The binder covered a patch of β-sheet and adjoining loops on a DUF3805 domain-containing protein from Chryseobacterium, a surface on which aromatic side chains lay among mostly acidic ones. The binder itself was a 66-residue minibinder with two helices. All structures and effects on binding described here were computed, not measured.

Target sequence: MFNNTIEKIDFLRFFLGNSNGKSAELIIDKGFVYISEYFGYFKEILQNPDKKISENSEKQLISTFEEIGIHGWKENYINDEIFEGKEWELEMKINDEQKHYYFFGYEEYPLQTGDSTSLNYSAEFRKLLQTLNSVCKSKCFA

Starting binder sequence: SEIERVRRKYERFLEEYKAYADIYESLDDFDDPETRERYKYFYKQGLKRIAFKLRLLRKLLKKLSS

A model of the two together, with the target as the first chain:
Amino acid sequence: MFNNTIEKIDFLRFFLGNSNGKSAELIIDKGFVYISEYFGYFKEILQNPDKKISENSEKQLISTFEEIGIHGWKENYINDEIFEGKEWELEMKINDEQKHYYFFGYEEYPLQTGDSTSLNYSAEFRKLLQTLNSVCKSKCFA
Amino acid sequence: SEIERVRRKYERFLEEYKAYADIYESLDDFDDPETRERYKYFYKQGLKRIAFKLRLLRKLLKKLSS
Repeated sequence: MFNNTIEKIDFLRFFLGNSNGKSAELIIDKGFVYISEYFGYFKEILQNPDKKISENSEKQLISTFEEIGIHGWKENYINDEIFEGKEWELEMKINDEQKHYYFFGYEEYPLQTGDSTSLNYSAEFRKLLQTLNSVCKSKCFA
Repeated sequence: SEIERVRRKYERFLEEYKAYADIYESLDDFDDPETRERYKYFYKQGLKRIAFKLRLLRKLLKKLSS
């Protein structure tokens, strides 16, 4: 398969959280950035955008997605042997909505190399979080 | 007991799911289509999250009962 080069991000939603603790969600919709931090699974739905994404931040996101190999990610990464853990979701529409990605994870992360350290995040997932935090200009996602 | 604690947690999430599902269905009462679809989208995501949690708790109950 030839490279599905990302030229434009029309919509992005990233969620990292759990049922009984802090949850965070970043939405980028037609360039407007919405940042939410809340408890549990449900947030306030009516929200004004926090800012407009800069051209540089969008380029960073695109570069990160290509570097982490987003086009080869599975739709699900689930470790169902852990019962009090974190969920993550990444939904993305790119190139005038010609491609739509949806990923769901629970205590398992893309392209894990078998490192069993206490950190738990894969290098690729950590790089994604770092870029998303840069877009938020805060440590929304830890 | 551990089984009873997990069963009570399961029942709480099930009741929460039912309550939010009722709200989700009532969203069809909003007149503004854009607001309606925005609400439905986010409530649907939350319902999916609870449904996943319920599946995890069912697995845990089976494990504790074996």

Each variant was compared with the parent sequence, the best design up to that point. Mutations always refer to the binder. Both chains began with a Tyr41 and a Phe42, so the chain is specified throughout.

The first variant was E16P+Y41F+F52L+K63S. Glu16, in helix 1, had no steady contact. In helix 2, binder Tyr41 hydrogen-bonded to target Arg13 and Glu91, Phe52 lay against target Ile78, Glu87, Phe104 and Tyr106, and Lys63 paired with target Glu81. The mutations left a far weaker predicted binder, with no reliable placement on the target. A helix-breaking proline, a missing hydroxyl, a smaller hydrophobic group and a lost charge could each have contributed.

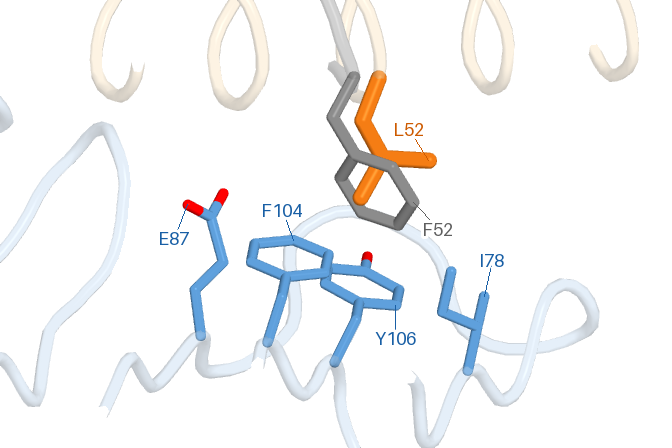
F52L is shown beside target Ile78, Glu87, Phe104 and Tyr106, with the old side chain gray, the new one orange and target residues blue. In every panel, a dashed line is a polar contact in that particular model; the text follows the consensus of the predictions, so the two can differ.

R38K+G46L+K53E+K59V altered helix 2, where Arg38 touched target Ile45 and Gly46 grazed target Tyr41 and Phe42. Lys53 bonded to the target's Phe83 backbone and Glu84, and Lys59 formed salt bridges with target Asp80 and Glu81. Per the model, the combination probably impaired recognition severely. No dependable complex emerged. Removing positive charge beside an acidic loop and crowding the glycine site were plausible but inseparable causes.

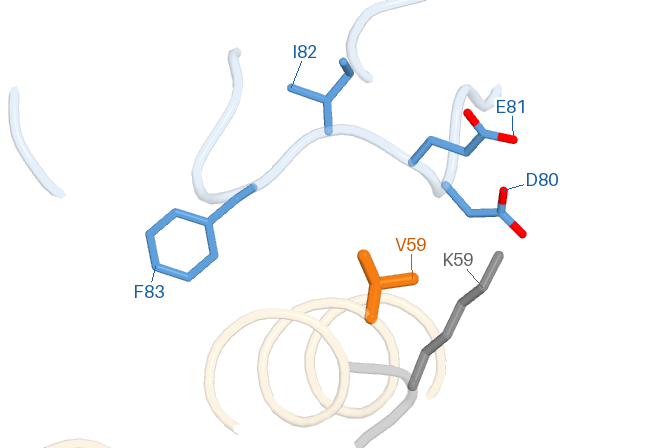
K59V is shown with target Asp80, Glu81, Ile82 and Phe83.

K9I+F13L+F52Y+L56M spanned both helices. Lys9 paired with target Glu84, Phe13 touched target Ser19, Phe52 occupied the patch around target Phe104, and Leu56 rested on target Asp80 and Tyr106. The model expected binding to fall steeply and could not settle on a pose. Even conservative replacements may have fitted that patch poorly, although the helix 1 mutations could equally have been responsible.

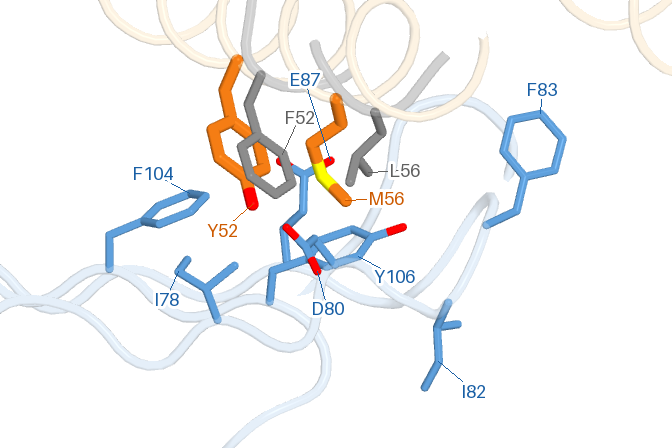
F52Y and L56M are shown among target Ile78, Asp80, Ile82, Phe83, Glu87, Phe104 and Tyr106.

Y43T replaced a helix 2 ring that leaned on target Ile45. Its predicted effect on binding was favorable, and it entered the parent sequence. Thr43 only brushed target Phe42, while binder Arg49 gained a hydrogen bond to target Tyr38. The smaller side chain may have let the helix settle differently, making the benefit indirect.

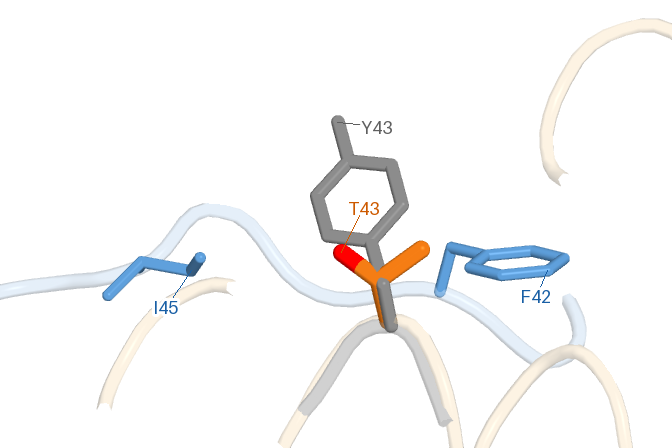
Y43T is shown with target Phe42 and Ile45.

V6A trimmed a helix 1 residue that had no persistent target contact. Computed affinity held, and the parent sequence was kept. Ala6 made no steady contact either, suggesting that the position contributed little in this setting.

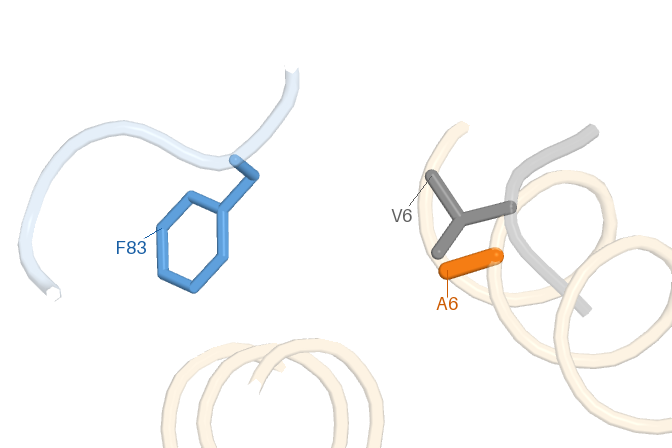
V6A is shown with target Phe83.

K53M removed the helix 2 amine that engaged the target's Phe83 backbone and Glu84. It left an about equally good predicted binder and was not retained. Met53 lay against target Tyr41 and Tyr106. Elsewhere, binder Glu16, Tyr20 and Arg38 gained contacts with target Phe42, Glu44 and Gln47, respectively, while binder Phe52 lost target Glu87 and Lys59 lost its bridge to target Glu81. Gains and losses apparently balanced.

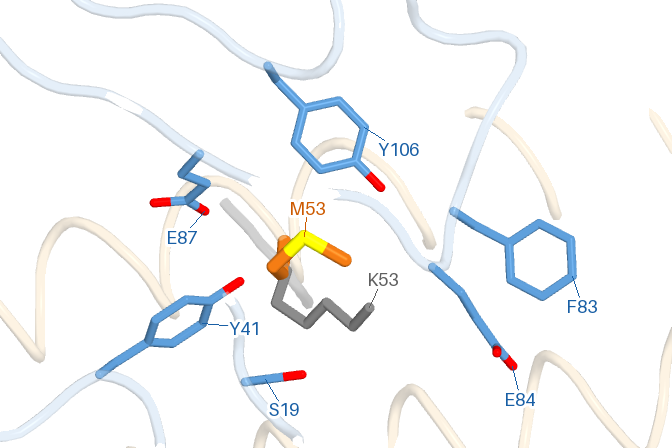
K53M is shown with target Ser19, Tyr41, Phe83, Glu84, Glu87 and Tyr106.

K48R exchanged basic residues at a helix 2 position without a steady target partner. Per the model, it probably left recognition intact, and the parent sequence stood. Arg48 barely reached target Tyr102, presumably too marginal a contact to matter.

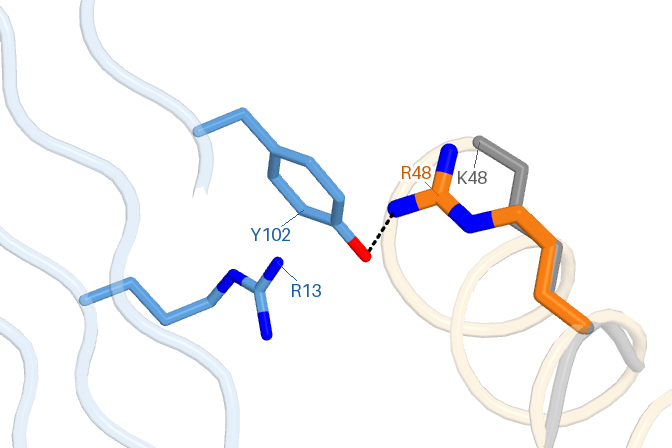
K48R is shown with target Arg13 and Tyr102.

I50V shortened a helix 2 side chain that sat against target Tyr41 and Phe42. The model expected binding to rise, and the mutation joined Y43T in the parent sequence. Val50 kept both aromatic partners. Binder Glu16, Tyr20 and Arg38 gained the same contacts as with K53M, and Phe52 again lost target Glu87. Valine may have allowed a closer fit, but those shifts had also accompanied a neutral result and did not fully explain this one.

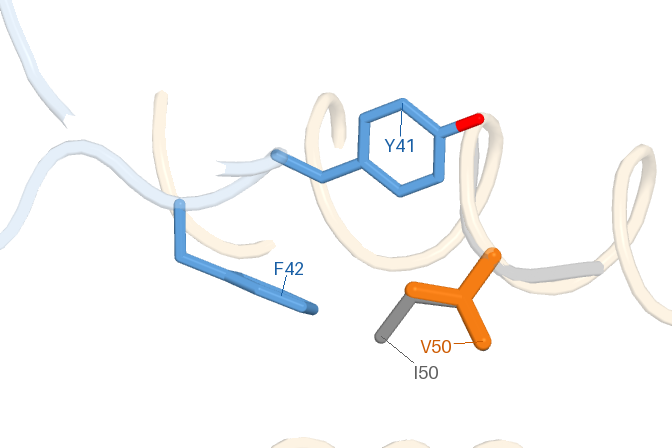
I50V is shown with target Tyr41 and Phe42.

R49E+V50I+L56I+K59E ran along helix 2. Arg49 formed salt bridges with target Glu25 and Glu89, hydrogen-bonded to target Tyr38 and the target's Tyr41 backbone, and lay against target Phe15. Val50 touched target Tyr41 and Phe42, Leu56 touched target Asp80 and Tyr106, and Lys59 paired with target Asp80 and Glu81. The predicted effect was strongly detrimental, and no credible pose remained. Both charge reversals would have set carboxylates against carboxylates, a likely cause that this variant did not isolate.

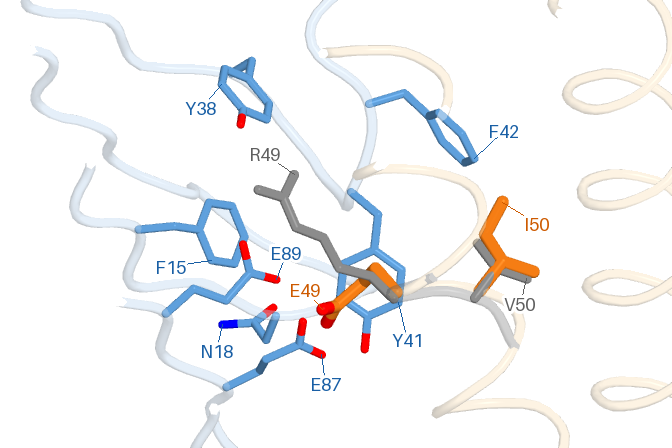
R49E and V50I, with the variant laid onto the earlier design's pose, are shown near target Phe15, Tyr38, Tyr41, Phe42, Glu87 and Glu89.

V6A+T43Y+K53M+L60V came next. In the parent sequence, Val6 had no steady partner, Thr43 skimmed target Phe42, Lys53 held the target's Phe83 backbone and Glu84, and Leu60 touched target Phe83. Computed affinity increased, and this variant became the parent sequence. Ala6, Met53 and Val60 all contacted target Phe83, as did binder Glu2 and Arg5. Met53 also reached target Tyr41 and Tyr106, the restored Tyr43 met target Glu44, and Arg5 replaced Lys9 in the salt bridge to target Glu84. Binder Val50 lost target Tyr41, and Lys59 lost its bridge to target Glu81. Enclosure of the Phe83 ring by both helices probably outweighed these losses. No single mutation could be credited, and V6A and K53M had each been neutral in an earlier background.

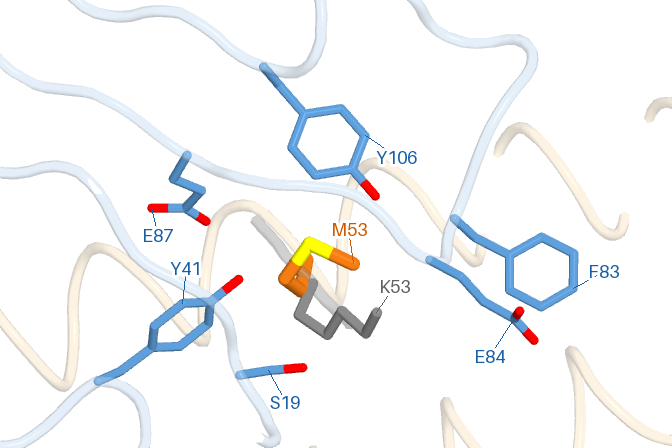
K53M is shown with target Ser19, Tyr41, Phe83, Glu84, Glu87 and Tyr106.

R49Q neutralized the helix 2 arginine that bridged target Glu25 and Glu89 and hydrogen-bonded to target Tyr38. It left a far weaker predicted binder, which the model could not dock with confidence. Glutamine is polar but shorter and uncharged, so the site probably needed arginine's reach and charge, despite the nearby positive charge of target Arg13.

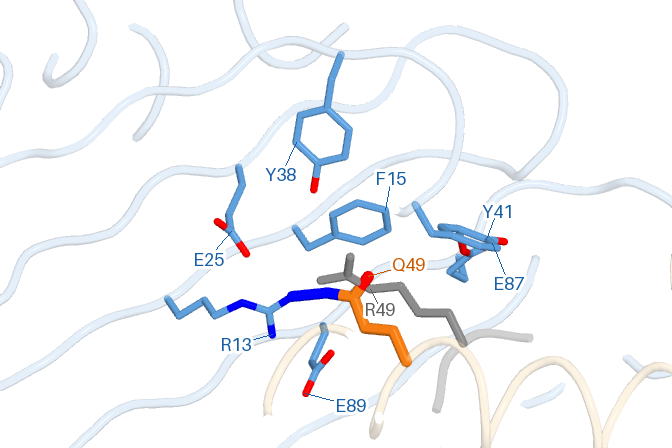
R49Q is shown with target Arg13, Phe15, Glu25, Tyr38, Tyr41, Glu87 and Glu89.

M53F placed a ring where methionine lay among target Tyr41, Phe83 and Tyr106. Per the model, it probably impaired recognition greatly. Phe53 touched target Ser19 and Tyr41 but neither Phe83 nor Tyr106. Binder Glu2 and Arg5 let go of target Phe83, and the bridge to target Glu84 reverted to Lys9. The rigid ring seemingly could not fit a space that flexible lysine and methionine had both tolerated.

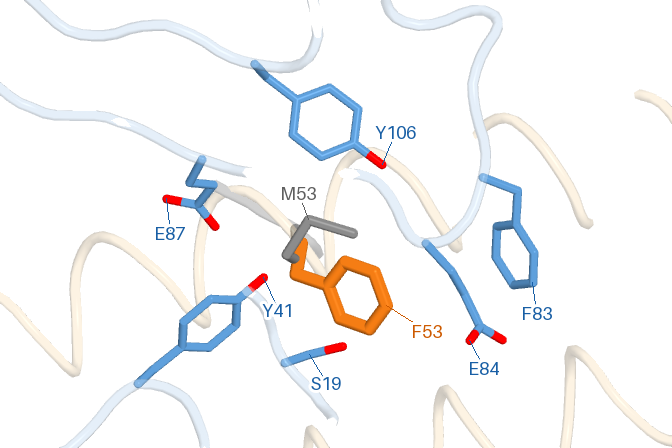
M53F is shown with target Ser19, Tyr41, Phe83, Glu84, Glu87 and Tyr106.

E2R reversed a charge at the start of helix 1, where Glu2 touched target Phe83. The model expected binding to hold, and the mutation was not adopted. Arg2 kept that contact and added a hydrogen bond to the target's Glu81 backbone. Such a peripheral bond may have been worth little in competition with water.

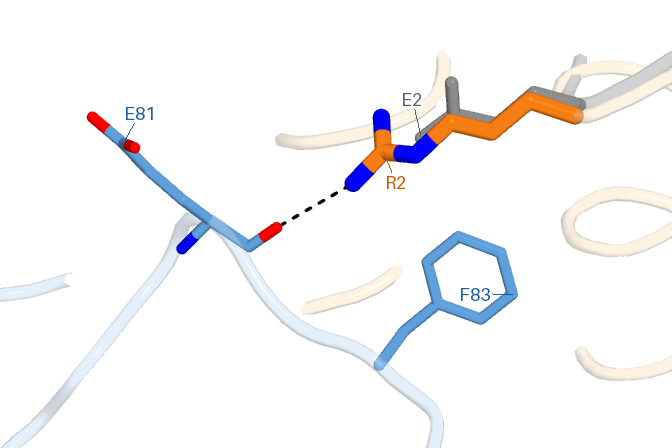
E2R is shown with target Glu81 and Phe83.

L56A truncated the helix 2 leucine nestled against target Asp80, Phe83 and Tyr106. The predicted effect on binding was severely detrimental, leaving no trustworthy pose. A methyl group probably could not fill the space between the target's rings, implicating Leu56 as a hydrophobic anchor.

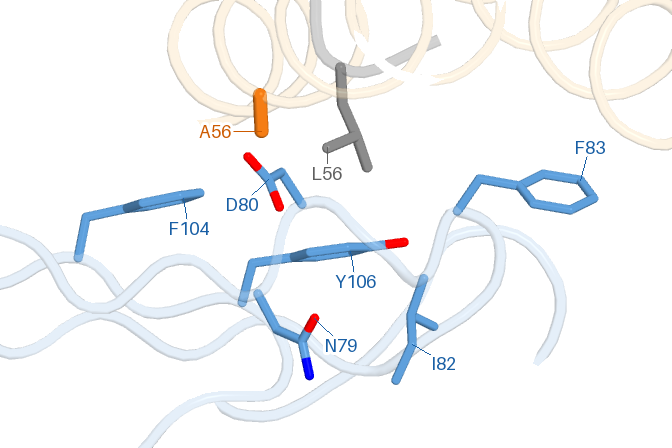
L56A is shown with target Asn79, Asp80, Ile82, Phe83, Phe104 and Tyr106.

A6N introduced an amide where the helix 1 alanine now touched target Phe83. Computed affinity decreased sharply. Asn6 made no lasting contact, binder Glu2 and Arg5 lost target Phe83, and Lys9 again took over the bridge to target Glu84. As with M53F, the enclosure appeared to open, here perhaps because a larger polar group with low helix propensity suited the aromatic ring poorly.

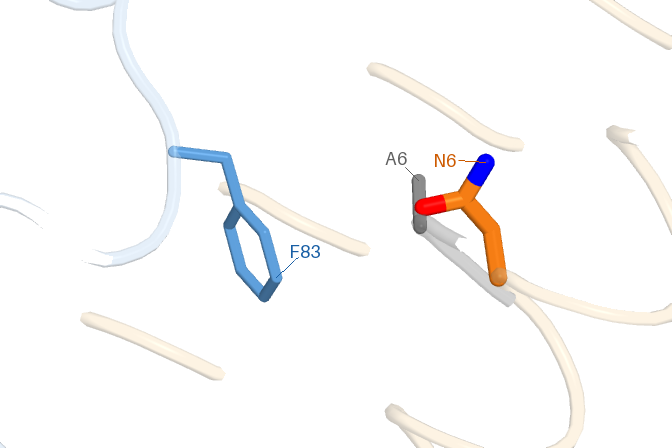
A6N is shown with target Phe83.

V60I enlarged a residue near the end of helix 2 that contacted target Phe83. It left a predicted binder of about equal strength, so Val60 stayed. Ile60 touched target Ile82 as well as Phe83, suggesting that this edge had room for extra bulk but gained little from it.

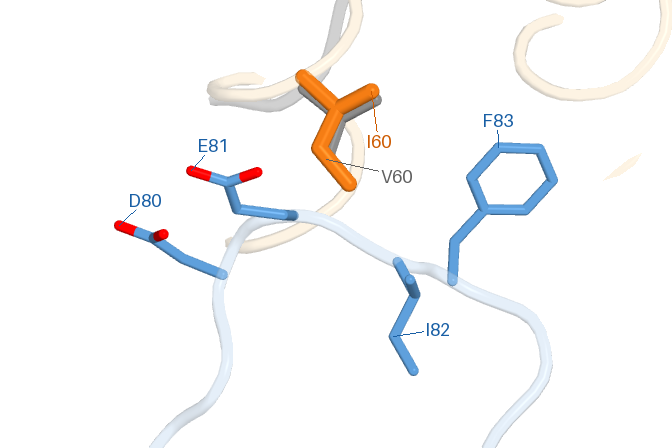
V60I is shown with target Asp80, Glu81, Ile82 and Phe83.

Y41M+F42G+Y43F+L56N altered the helix 2 aromatics and leucine together. Binder Tyr41 bonded to target Arg13 and Glu91, binder Phe42 lay on target Ile27, Lys43 and Leu46, Tyr43 touched target Glu44, and Leu56 touched target Asp80, Phe83 and Tyr106. Per the model, recognition was probably badly impaired. The binder adopted a different pose, with Met41 on target Ile45, Gly42 grazing target Tyr41 and Phe42, and Phe43 on target Phe42. Asn56 touched target Ile78 and hydrogen-bonded to target Asp80. Losing support at both ends of the interface probably displaced the binder.

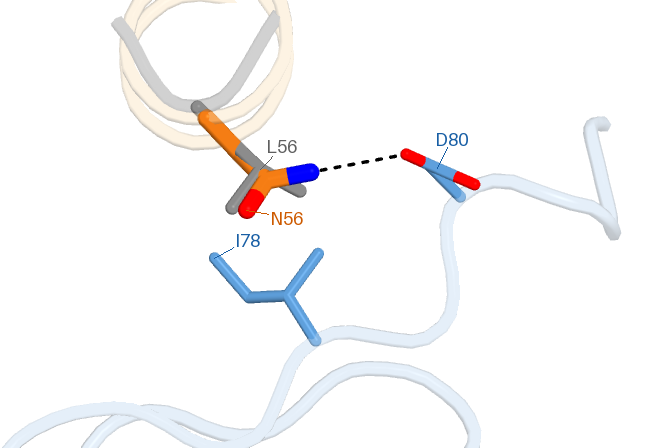
L56N, with the old binder laid onto the new pose, is shown beside target Ile78 and Asp80.

G46S added a side chain where helix 2 passed close to target Tyr41 and Phe42. The model expected binding to fall markedly. Ser46 hydrogen-bonded to the target's Tyr41 backbone and pressed on target Phe42, and binder Lys9 and Val50 gained contacts. However, binder Tyr20 lost target Glu44 and Arg38 lost target Leu46. Even serine may have wedged the helix away from this loop, consistent with the earlier variant containing G46L.

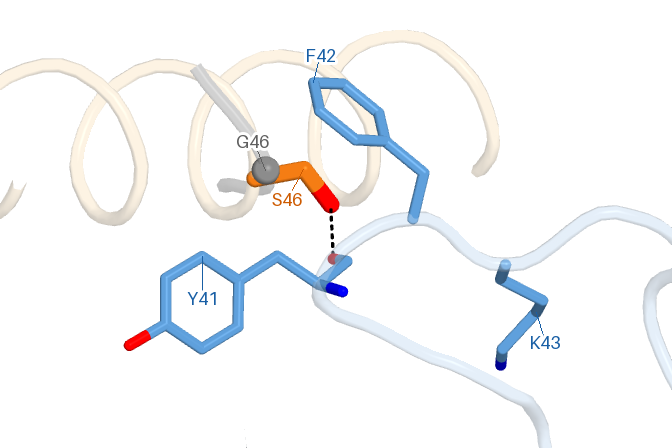
G46S is shown with target Tyr41, Phe42 and Lys43.

In F13I+Y43K+R49L+F52K, the original Phe13 touched target Ser19, Tyr43 touched target Glu44, Arg49 bridged target Glu25 and Glu89, and Phe52 covered target Ile78, Phe104 and Tyr106. The predicted effect was highly detrimental, and no convincing complex formed. Losing Arg49 might have sufficed, given R49Q, while Lys52 would have put a charge on a hydrophobic patch.

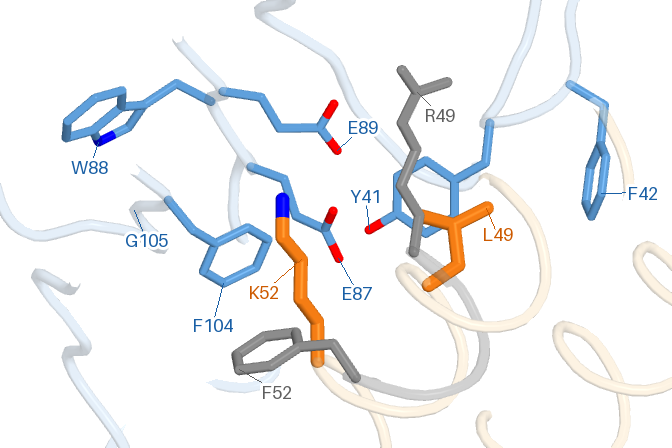
R49L and F52K, with the variant laid onto the earlier design's pose, are shown near target Tyr41, Phe42, Glu87, Trp88, Glu89 and Phe104.

The best design overall was the parent sequence established by V6A+T43Y+K53M+L60V. It differed from the start by V6A+I50V+K53M+L60V, Tyr43 having been restored. Its interface was modelled with confidence, and its predicted binding was far better than that of the starting design.

Final binder sequence: SEIERARRKYERFLEEYKAYADIYESLDDFDDPETRERYKYFYKQGLKRVAFMLRLLRKVLKKLSS

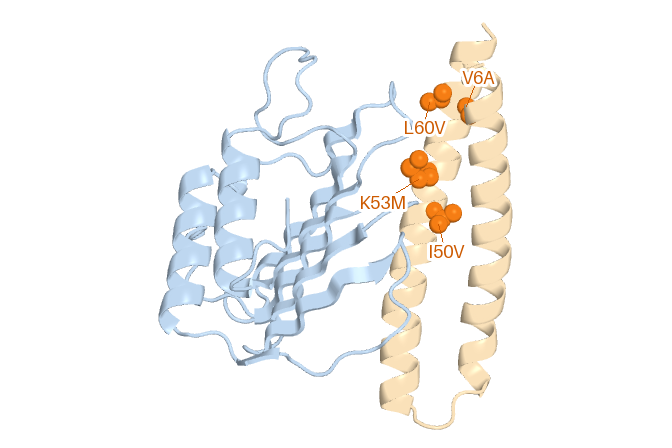
The final complex is shown with the target pale blue, the binder pale orange and side chains differing from the start as orange spheres.

Taken together, the predictions favored a binder with arginine at position 49 to engage target Glu25, Glu89 and Tyr38, and leucine at 56 against target Phe83 and Tyr106. They favored enclosing target Phe83 with a small nonpolar residue at 6, flexible methionine at 53 and valine or isoleucine at 60. Opposite target Tyr41 and Phe42, glycine at 46 and valine at 50 were preferred. Binder Tyr41, Phe42, Phe52 and Lys59 also carried contacts, though they were only changed in combination. Positions 2 and 48 accepted arginine, and the preference at 43 remained unsettled. The predictions argued against removing the charge at 49, shrinking 56, or placing a rigid ring at 53, an amide at 6 or even a small side chain at 46, and, less directly, against setting acidic residues opposite the target's carboxylates.